# Side-chain swaps in a minibinder against a Roseovarius phage tail assembly chaperone

The target was a phage tail assembly chaperone from Roseovarius.

Target sequence: MTSFRFNPRPTTWVTVRLNVPAEDGPQVQTFRAKFLILPQEERNRLGTLDGKAGLEQVWLDWQEIADVDGKPIPYSDALRAELLEFDYVLLGVADAYARAMMGIEAKN

Starting minibinder: MEKFSSDTFDGALVVVVLKILIKLGIIDEETAEEILRKVDSGEISPEEALERLIDLYWEWAAKQ

Predicted starting complex, target first:
Amino acid sequence: MTSFRFNPRPTTWVTVRLNVPAEDGPQVQTFRAKFLILPQEERNRLGTLDGKAGLEQVWLDWQEIADVDGKPIPYSDALRAELLEFDYVLLGVADAYARAMMGIEAKN
Amino acid sequence: MEKFSSDTFDGALVVVVLKILIKLGIIDEETAEEILRKVDSGEISPEEALERLIDLYWEWAAKQ
Repeated sequence: MTSFRFNPRPTTWVTVRLNVPAEDGPQVQTFRAKFLILPQEERNRLGTLDGKAGLEQVWLDWQEIADVDGKPIPYSDALRAELLEFDYVLLGVADAYARAMMGIEAKN
Repeated sequence: MEKFSSDTFDGALVVVVLKILIKLGIIDEETAEEILRKVDSGEISPEEALERLIDLYWEWAAKQ
């Protein structure tokens, strides 16, 4: 039996799905992202004019991002910012965050 | 495109997704302005907007 434990800054790991450009055409690839889960009022309190900057406030960590040789690339704030400059990364991260935090249902 | 902005986290996420979809040619600027206007007025929620936009993106990606 597990009693309720309130964490005011809950986090969760979710799968990010990316449509990655490649020489042979786009390819679906995935990684795991750790997101800060905030209720809507807390998200609105963050207040931002820039969706990239907004995602950087809630994307805290990752696993399963690797270089071209398959070597894991550890999380860093600097690389997170670089990754979000790619539209296909930003869309995939935004999609994953919206489903995890806003309750968007993948109805299929 | 320069008129797309939002003061809230959820709206800013809608905005950045809209801008990318315009760049990809998936939606036009007039359609994006209408969607953002509906989000800002509360006619649709940011969640509804994101769901529709992300669905359009993946449908488009599946055809590439």

Every structure and binding outcome here was predicted by computation, and none was measured.

## Candidate 1: T8S and I54V

Together, T8S and I54V were expected to weaken the complex greatly relative to the starting design, which was the reference, meaning the best design so far. In a binder loop, S8 still grazed target N44 but no longer T48. On binder helix 4, the smaller V54 lay against target D95, as isoleucine had. These modest changes did not explain so large a drop, and neither swap was kept.

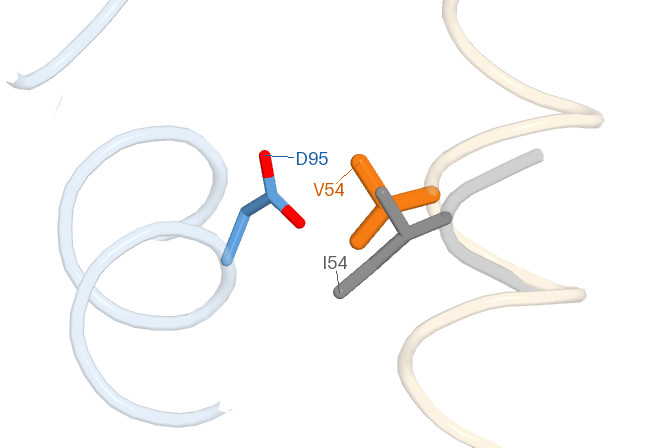
I54V beside target D95, with the old side chain in gray, the new one in orange and the target in blue. Here and below, any dashes link polar atoms that lie close in one sampled model; the discussion ignores those that don't recur across predictions.

## Candidate 2: D7Y, T8M, D10S and W58M

With D7Y, T8M, D10S and W58M, the complex was predicted to form far less readily. On binder helix 2, D10 had made a salt bridge to target R43, which neutral serine could not replace. On helix 4, W58 had covered target strand residues R17, L18 and N19, whereas methionine only brushed N19 and D95. Binder Y7 and M8 made glancing contacts, and the pose moved. Either loss could have mattered, and the reference stood.

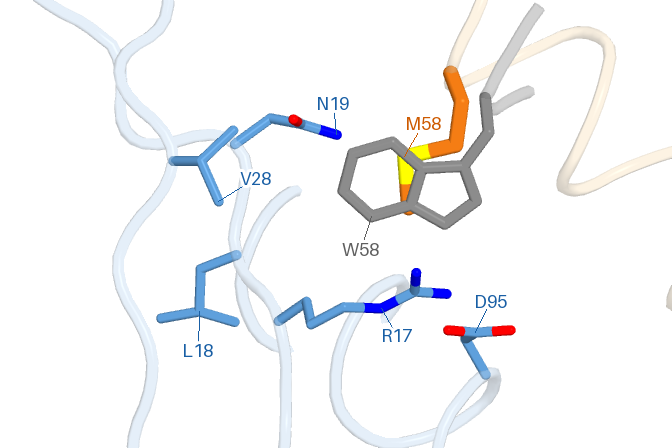
W58M with target R17, L18, N19, V28 and D95.

## Candidate 3: D7N, I20W, K23I and E51D

Against the reference, D7N, I20W, K23I and E51D came out far worse in the prediction and were dropped. On binder helix 2, I20 had nestled among target D87, L90 and L91; the bulkier tryptophan met G51 and L90 in a displaced pose. K23I removed the salt bridge to target D87, and binder N7 made no lasting contact. A new bridge from binder D51 to target R99 apparently could not compensate.

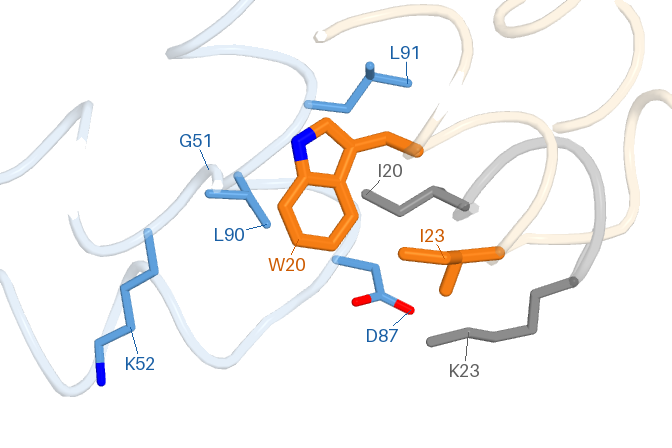
I20W and K23I with target G51, K52, D87, L90 and L91.

## Candidate 4: D7S and L13Y

D7S and L13Y were expected to weaken the complex severely. Binder L13, on helix 2, had rested on the nonpolar target residues L55 and A94. Tyrosine only skimmed target R43 and L46, and in the altered pose binder F9 lost target L46, G54 and V58. The polar-tipped ring may have fitted poorly, though D7S also removed light contacts. Both swaps were discarded.

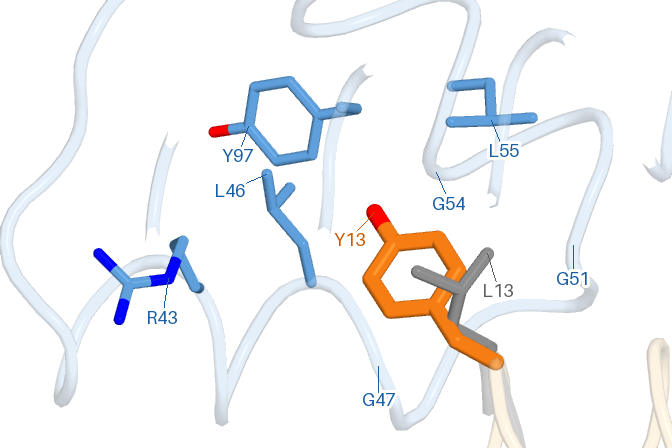
L13Y among target residues including R43, L46, G51, L55 and Y97.

## Candidate 5: D10H, V16H, I20K and I54Y

Given D10H, V16H, I20K and I54Y, the binder was predicted to form its complex much less readily. No reliable pose emerged, so the new contacts could not be read. The swaps removed the acid that had paired with target R43 and put larger or more polar groups at three aliphatic interface positions. None could be blamed individually, and the reference stayed.

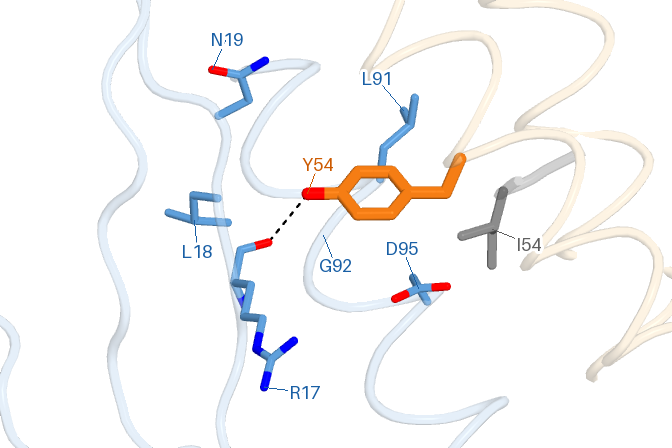
I54Y with target R17, L18, N19, L91, G92 and D95.

## Candidate 6: T8S, E51F, Y57Q and Q64T

Set beside the reference, T8S, E51F, Y57Q and Q64T gave a far worse computed result and were rejected. On binder helix 4, Y57 had leaned on target N19 and L91, which glutamine scarcely reached, while E51F traded target I104 for R99. Binder S8 stayed peripheral and T64 had no steady partner. Binder E47 gained a salt bridge to target R43, but the lost aromatic surface and rearranged helix 2 packing may have outweighed it.

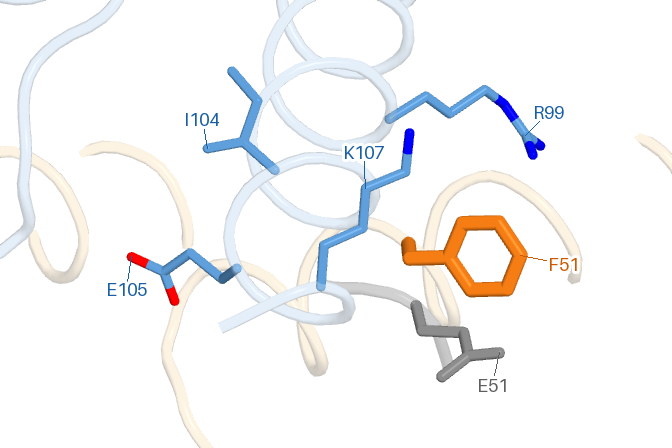
E51F with target R99, I104, E105 and K107.

## Candidate 7: D7N, T8S, F9L and D10E

D7N, T8S, F9L and D10E were expected to strengthen the complex, and all four entered the new reference. At the start of binder helix 2, L9 kept phenylalanine's contacts with target L46, G54, V58 and Y97, and its backbone now hydrogen-bonded to that of target R43. Binder E10 preserved the R43 salt bridge, while N7 and S8 touched the target only lightly.

Elsewhere, binder L13 reached target G51, and binder D55 formed a salt bridge with target R99. The smaller leucine may have let the helix seat more closely, but the credit belonged to the group.

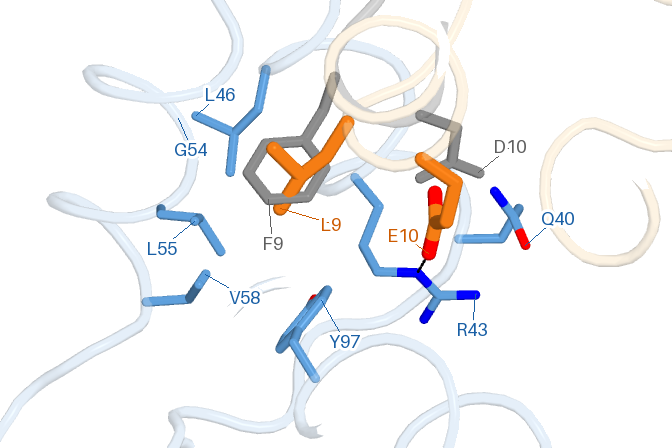
F9L and D10E with target residues including R43, L46, G54, V58 and Y97.

## Candidate 8: V16S and E47Q

With V16S and E47Q, the complex was predicted to form more readily, and both were carried into the reference. On binder helix 2, V16 had touched target L90; serine instead hydrogen-bonded to the backbone of target G51. Glycine leaves its backbone accessible, which plausibly suited a small hydroxyl group. On helix 4, E47Q gave up contact with target M102, which binder E51 took over. The two contributions were not separated.

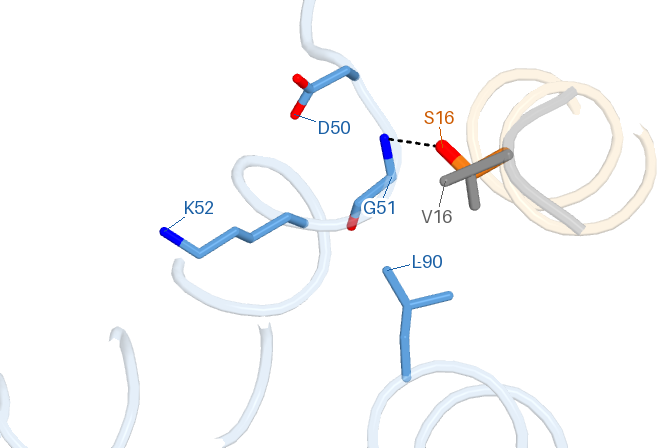
V16S with target D50, G51, K52 and L90.

## Candidate 9: S45T and W58F

Compared with the updated reference, S45T and W58F were computed to be about equivalent and were not adopted. Binder loop position 45 had no stable target contact either way. F58 lost tryptophan's contact with target L18 and its hydrogen bond to D95, but lay against R17, N19 and D95. Binder A61 and Q64 picked up target N19 and P26, respectively. A smaller aromatic ring seemed adequate here.

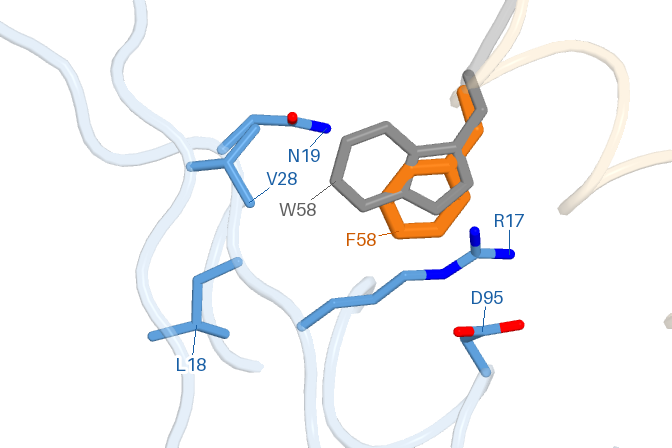
W58F with target R17, L18, N19, V28 and D95.

## Candidate 10: V39A and L50I

V39A and L50I were expected to leave the complex about as strong as before. Position 39, on binder helix 3, had no regular target partner, and I50 on helix 4 met target A98 just as leucine had. Some packing appeared elsewhere, while binder E10 came near the like-charged target E105. These effects may have been small or offsetting, and the reference was unchanged.

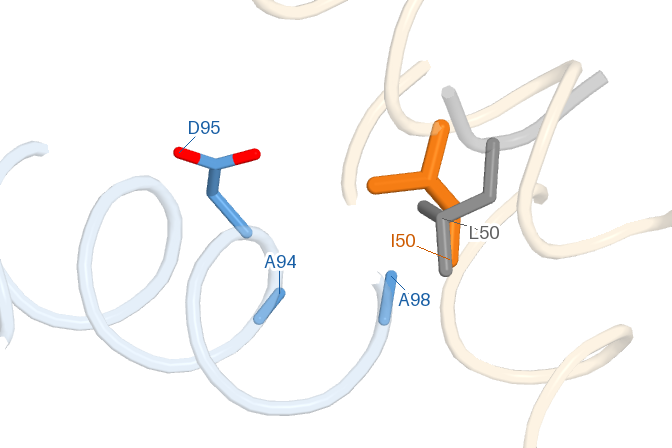
L50I with target A94, D95 and A98.

## Candidate 11: N7T and Y57L

After N7T and Y57L, the complex was predicted to form less readily, so neither was retained. On binder helix 1, T7 grazed target N44 and G47 as before, and binder L57 still met target L91. Binder E51 lost target M102, although other contacts appeared. Tyrosine's broad ring may have covered this surface better, but the contacts offered no clear explanation.

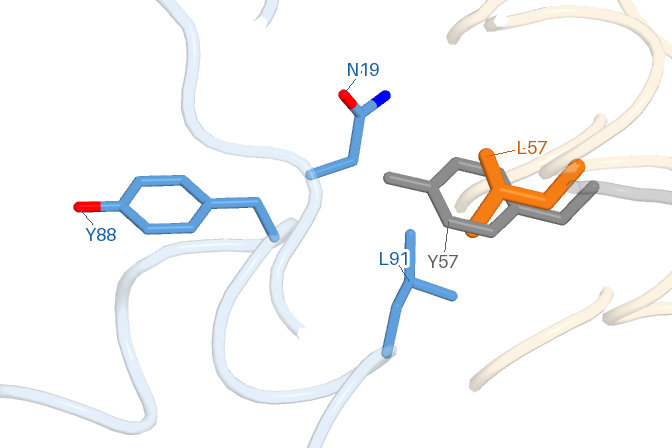
Y57L with target N19, Y88 and L91.

## Candidate 12: N7I and I20K

Relative to the reference, N7I and I20K were modelled as roughly equal and were not taken forward. Binder K20 gave up target L90 but still lay along D87 and L91, adding a salt bridge to D87. Lysine's hydrocarbon stem and charged tip seemed suited to this boundary between nonpolar and acidic surface. Binder I7 remained at the fringe.

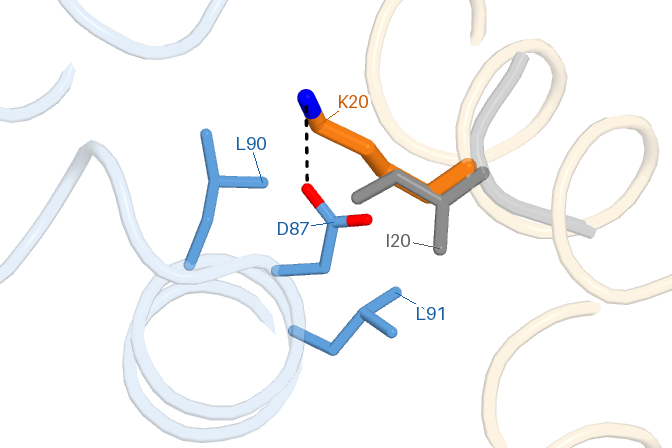
I20K with target D87, L90 and L91.

## Candidate 13: I20V and L50R

I20V and L50R were expected to weaken the complex. The shorter binder V20 no longer reached target L90. Binder R50 kept target A98 and formed a salt bridge with D95, while neighbouring binder E51 lost target M102. Taking a charge partly out of water can cost more than a salt bridge returns, which may have happened here. The reference held.

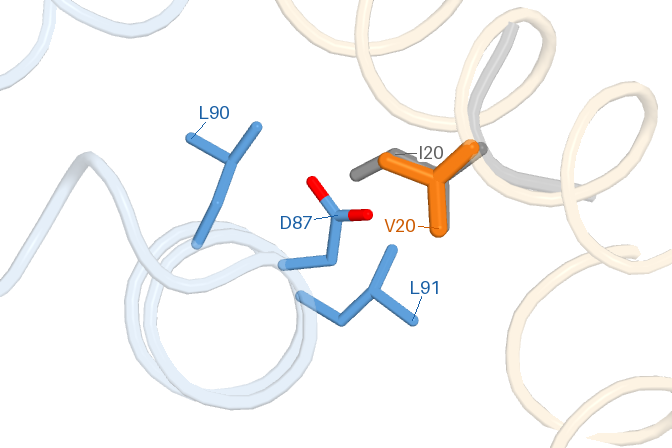
I20V with target D87, L90 and L91.

## Candidate 14: L13I, I20M, L50V and Y57M

Carrying L13I, I20M, L50V and Y57M, the binder was predicted to engage the target far less readily. Binder I13 kept target L55 but exchanged G51 for A94 and Y97, and binder M57 met target N19 instead of L91. Binder M20 and V50 kept their predecessors' partners. Added beta-branching, which helices tend to disfavor, or loss of the tyrosine ring could have contributed, but the contacts did not account for the size of the drop. The set was discarded.

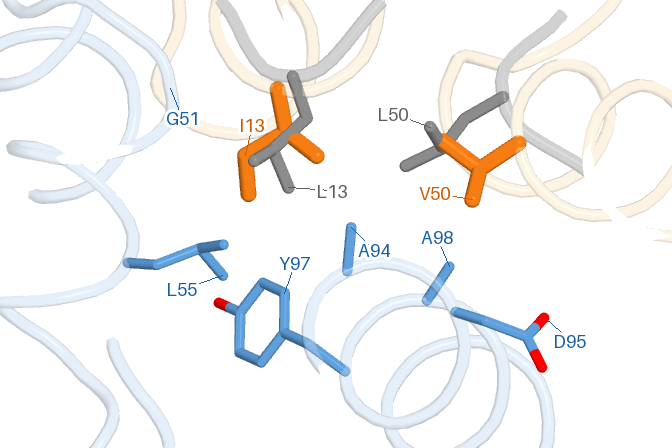
L13I and L50V with target G51, L55, A94, D95, Y97 and A98.

## Candidate 15: S8G, L13M, E51Q and I54S

Against the reference, S8G, L13M, E51Q and I54S came out about level in the prediction and were not kept. Flexible binder M13 fitted against target G54, L55 and Y97, and binder S54 hydrogen-bonded to target D95. Binder G8 and Q51 made only faint contacts. Meanwhile, binder L9 lost target V58 and Y97 but gained a backbone hydrogen bond to L46, so gains and losses seemed to balance.

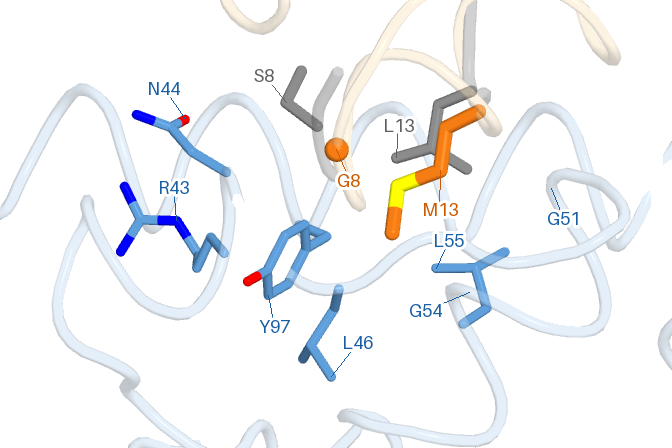
L13M and S8G with target residues including R43, N44, G54, L55 and Y97.

## Candidate 16: A12S and L13W

A12S and L13W were expected to weaken the complex. On binder helix 2, S12 kept alanine's slight contacts. W13 spread over target G51, L55, V58, A94 and Y97 and hydrogen-bonded to the G51 backbone. However, binder L9 lost target V58 and Y97, and binder S16 lost its own bond to G51. The tryptophan appeared to gain contacts at its neighbours' expense, and the reference remained.

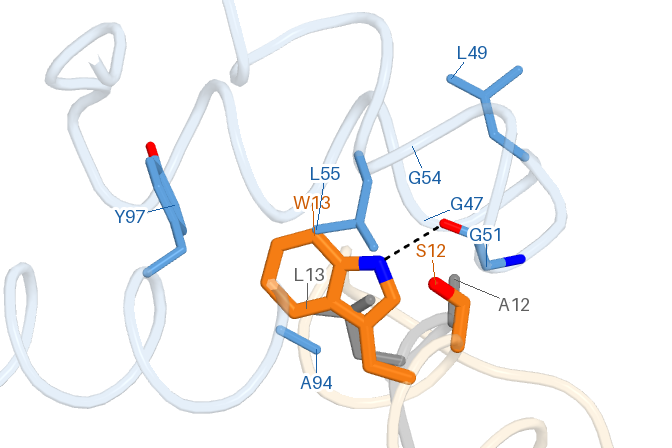
L13W and A12S with target residues including G47, G51, L55, A94 and Y97.

## Candidate 17: L9Q, E10V, A12D and W58F

With L9Q, E10V, A12D and W58F, the complex was predicted to form less readily. Binder Q9 gained hydrogen bonds to target Y97 and the G54 backbone but lost nonpolar L46 and V58. Binder V10 touched target M101 and could not bridge to R43. Binder D12 hydrogen-bonded to target T48 but sat against acidic D50, and F58 retained target R17 and D95. Since W58F had been tolerated earlier, the helix 2 swaps were the likelier cause. None was adopted.

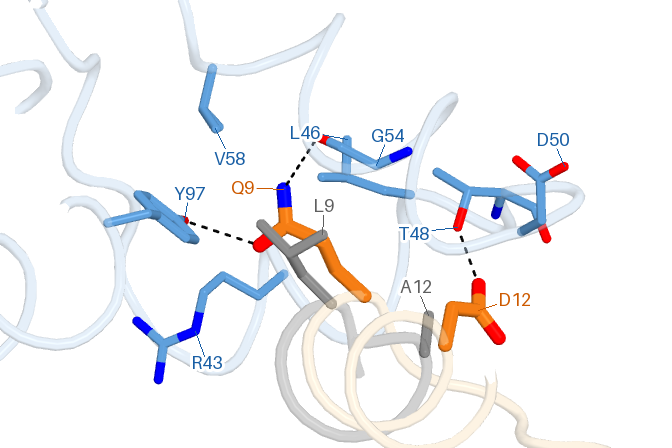
L9Q and A12D with target R43, L46, T48, D50, G54, V58 and Y97.

## Candidate 18: N7Y and I20V

Compared with the reference, N7Y and I20V were computed to be about the same and did not replace it. Binder Y7 merely brushed target N44 and G47. Binder V20 again lost target L90 while keeping D87 and L91. That tolerance pointed to L50R as the probable liability in candidate 13.

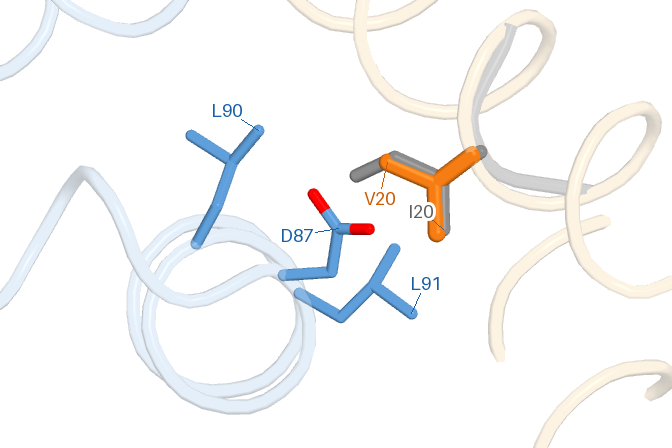
I20V beside target D87, L90 and L91.

## The final design and what the target wants

The best design overall was candidate 8, which carried D7N, T8S, F9L, D10E, V16S and E47Q. It was predicted to bind better than the start, and its interface was modelled with confidence.

Final sequence: MEKFSSNSLEGALVVSVLKILIKLGIIDEETAEEILRKVDSGEISPQEALERLIDLYWEWAAKQ

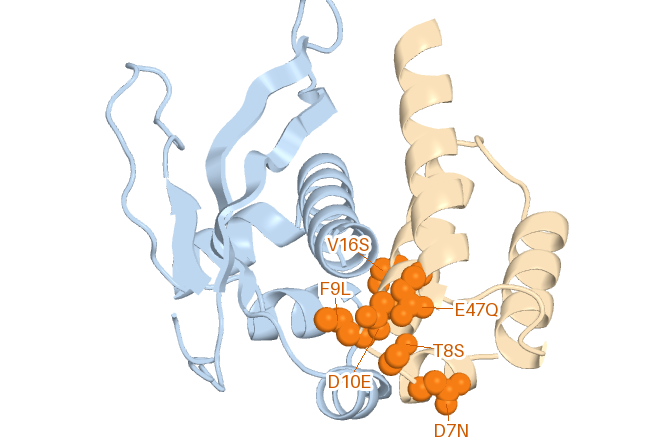
The whole final complex, with the target in pale blue, the binder in pale orange and side chains that differ from the start as orange spheres.

The predictions favored an interface carried by binder helices 2 and 4. On helix 2, they favored leucine at position 9 against target L46, V58 and Y97, an acid at 10 for target R43, leucine or methionine at 13 against target L55, and serine at 16 for the target G51 backbone. Binder V17 and I20 covered target L91, and binder K23 paired with target D87. Position 20 also accepted valine or lysine, and peripheral position 7 accepted varied side chains.

On helix 4, they favored leucine or isoleucine at 50 against target A98, tyrosine at 57 over target L91, and an aromatic ring at 58 on the target strand from R17 to N19. Binder E51 rested on target M102, and position 54 could meet target D95 with isoleucine or, alongside other swaps, serine.

Because swaps always came in groups, these preferences remained inferences. The predictions argued against large rings at binder positions 13 and 20, a polar residue at 9, arginine at 50, and removing the acid at 10 or the rings at 57 and 58. They favored side chains that fitted alongside their neighbours, and an added hydrogen bond or salt bridge was no guarantee of a better predicted complex.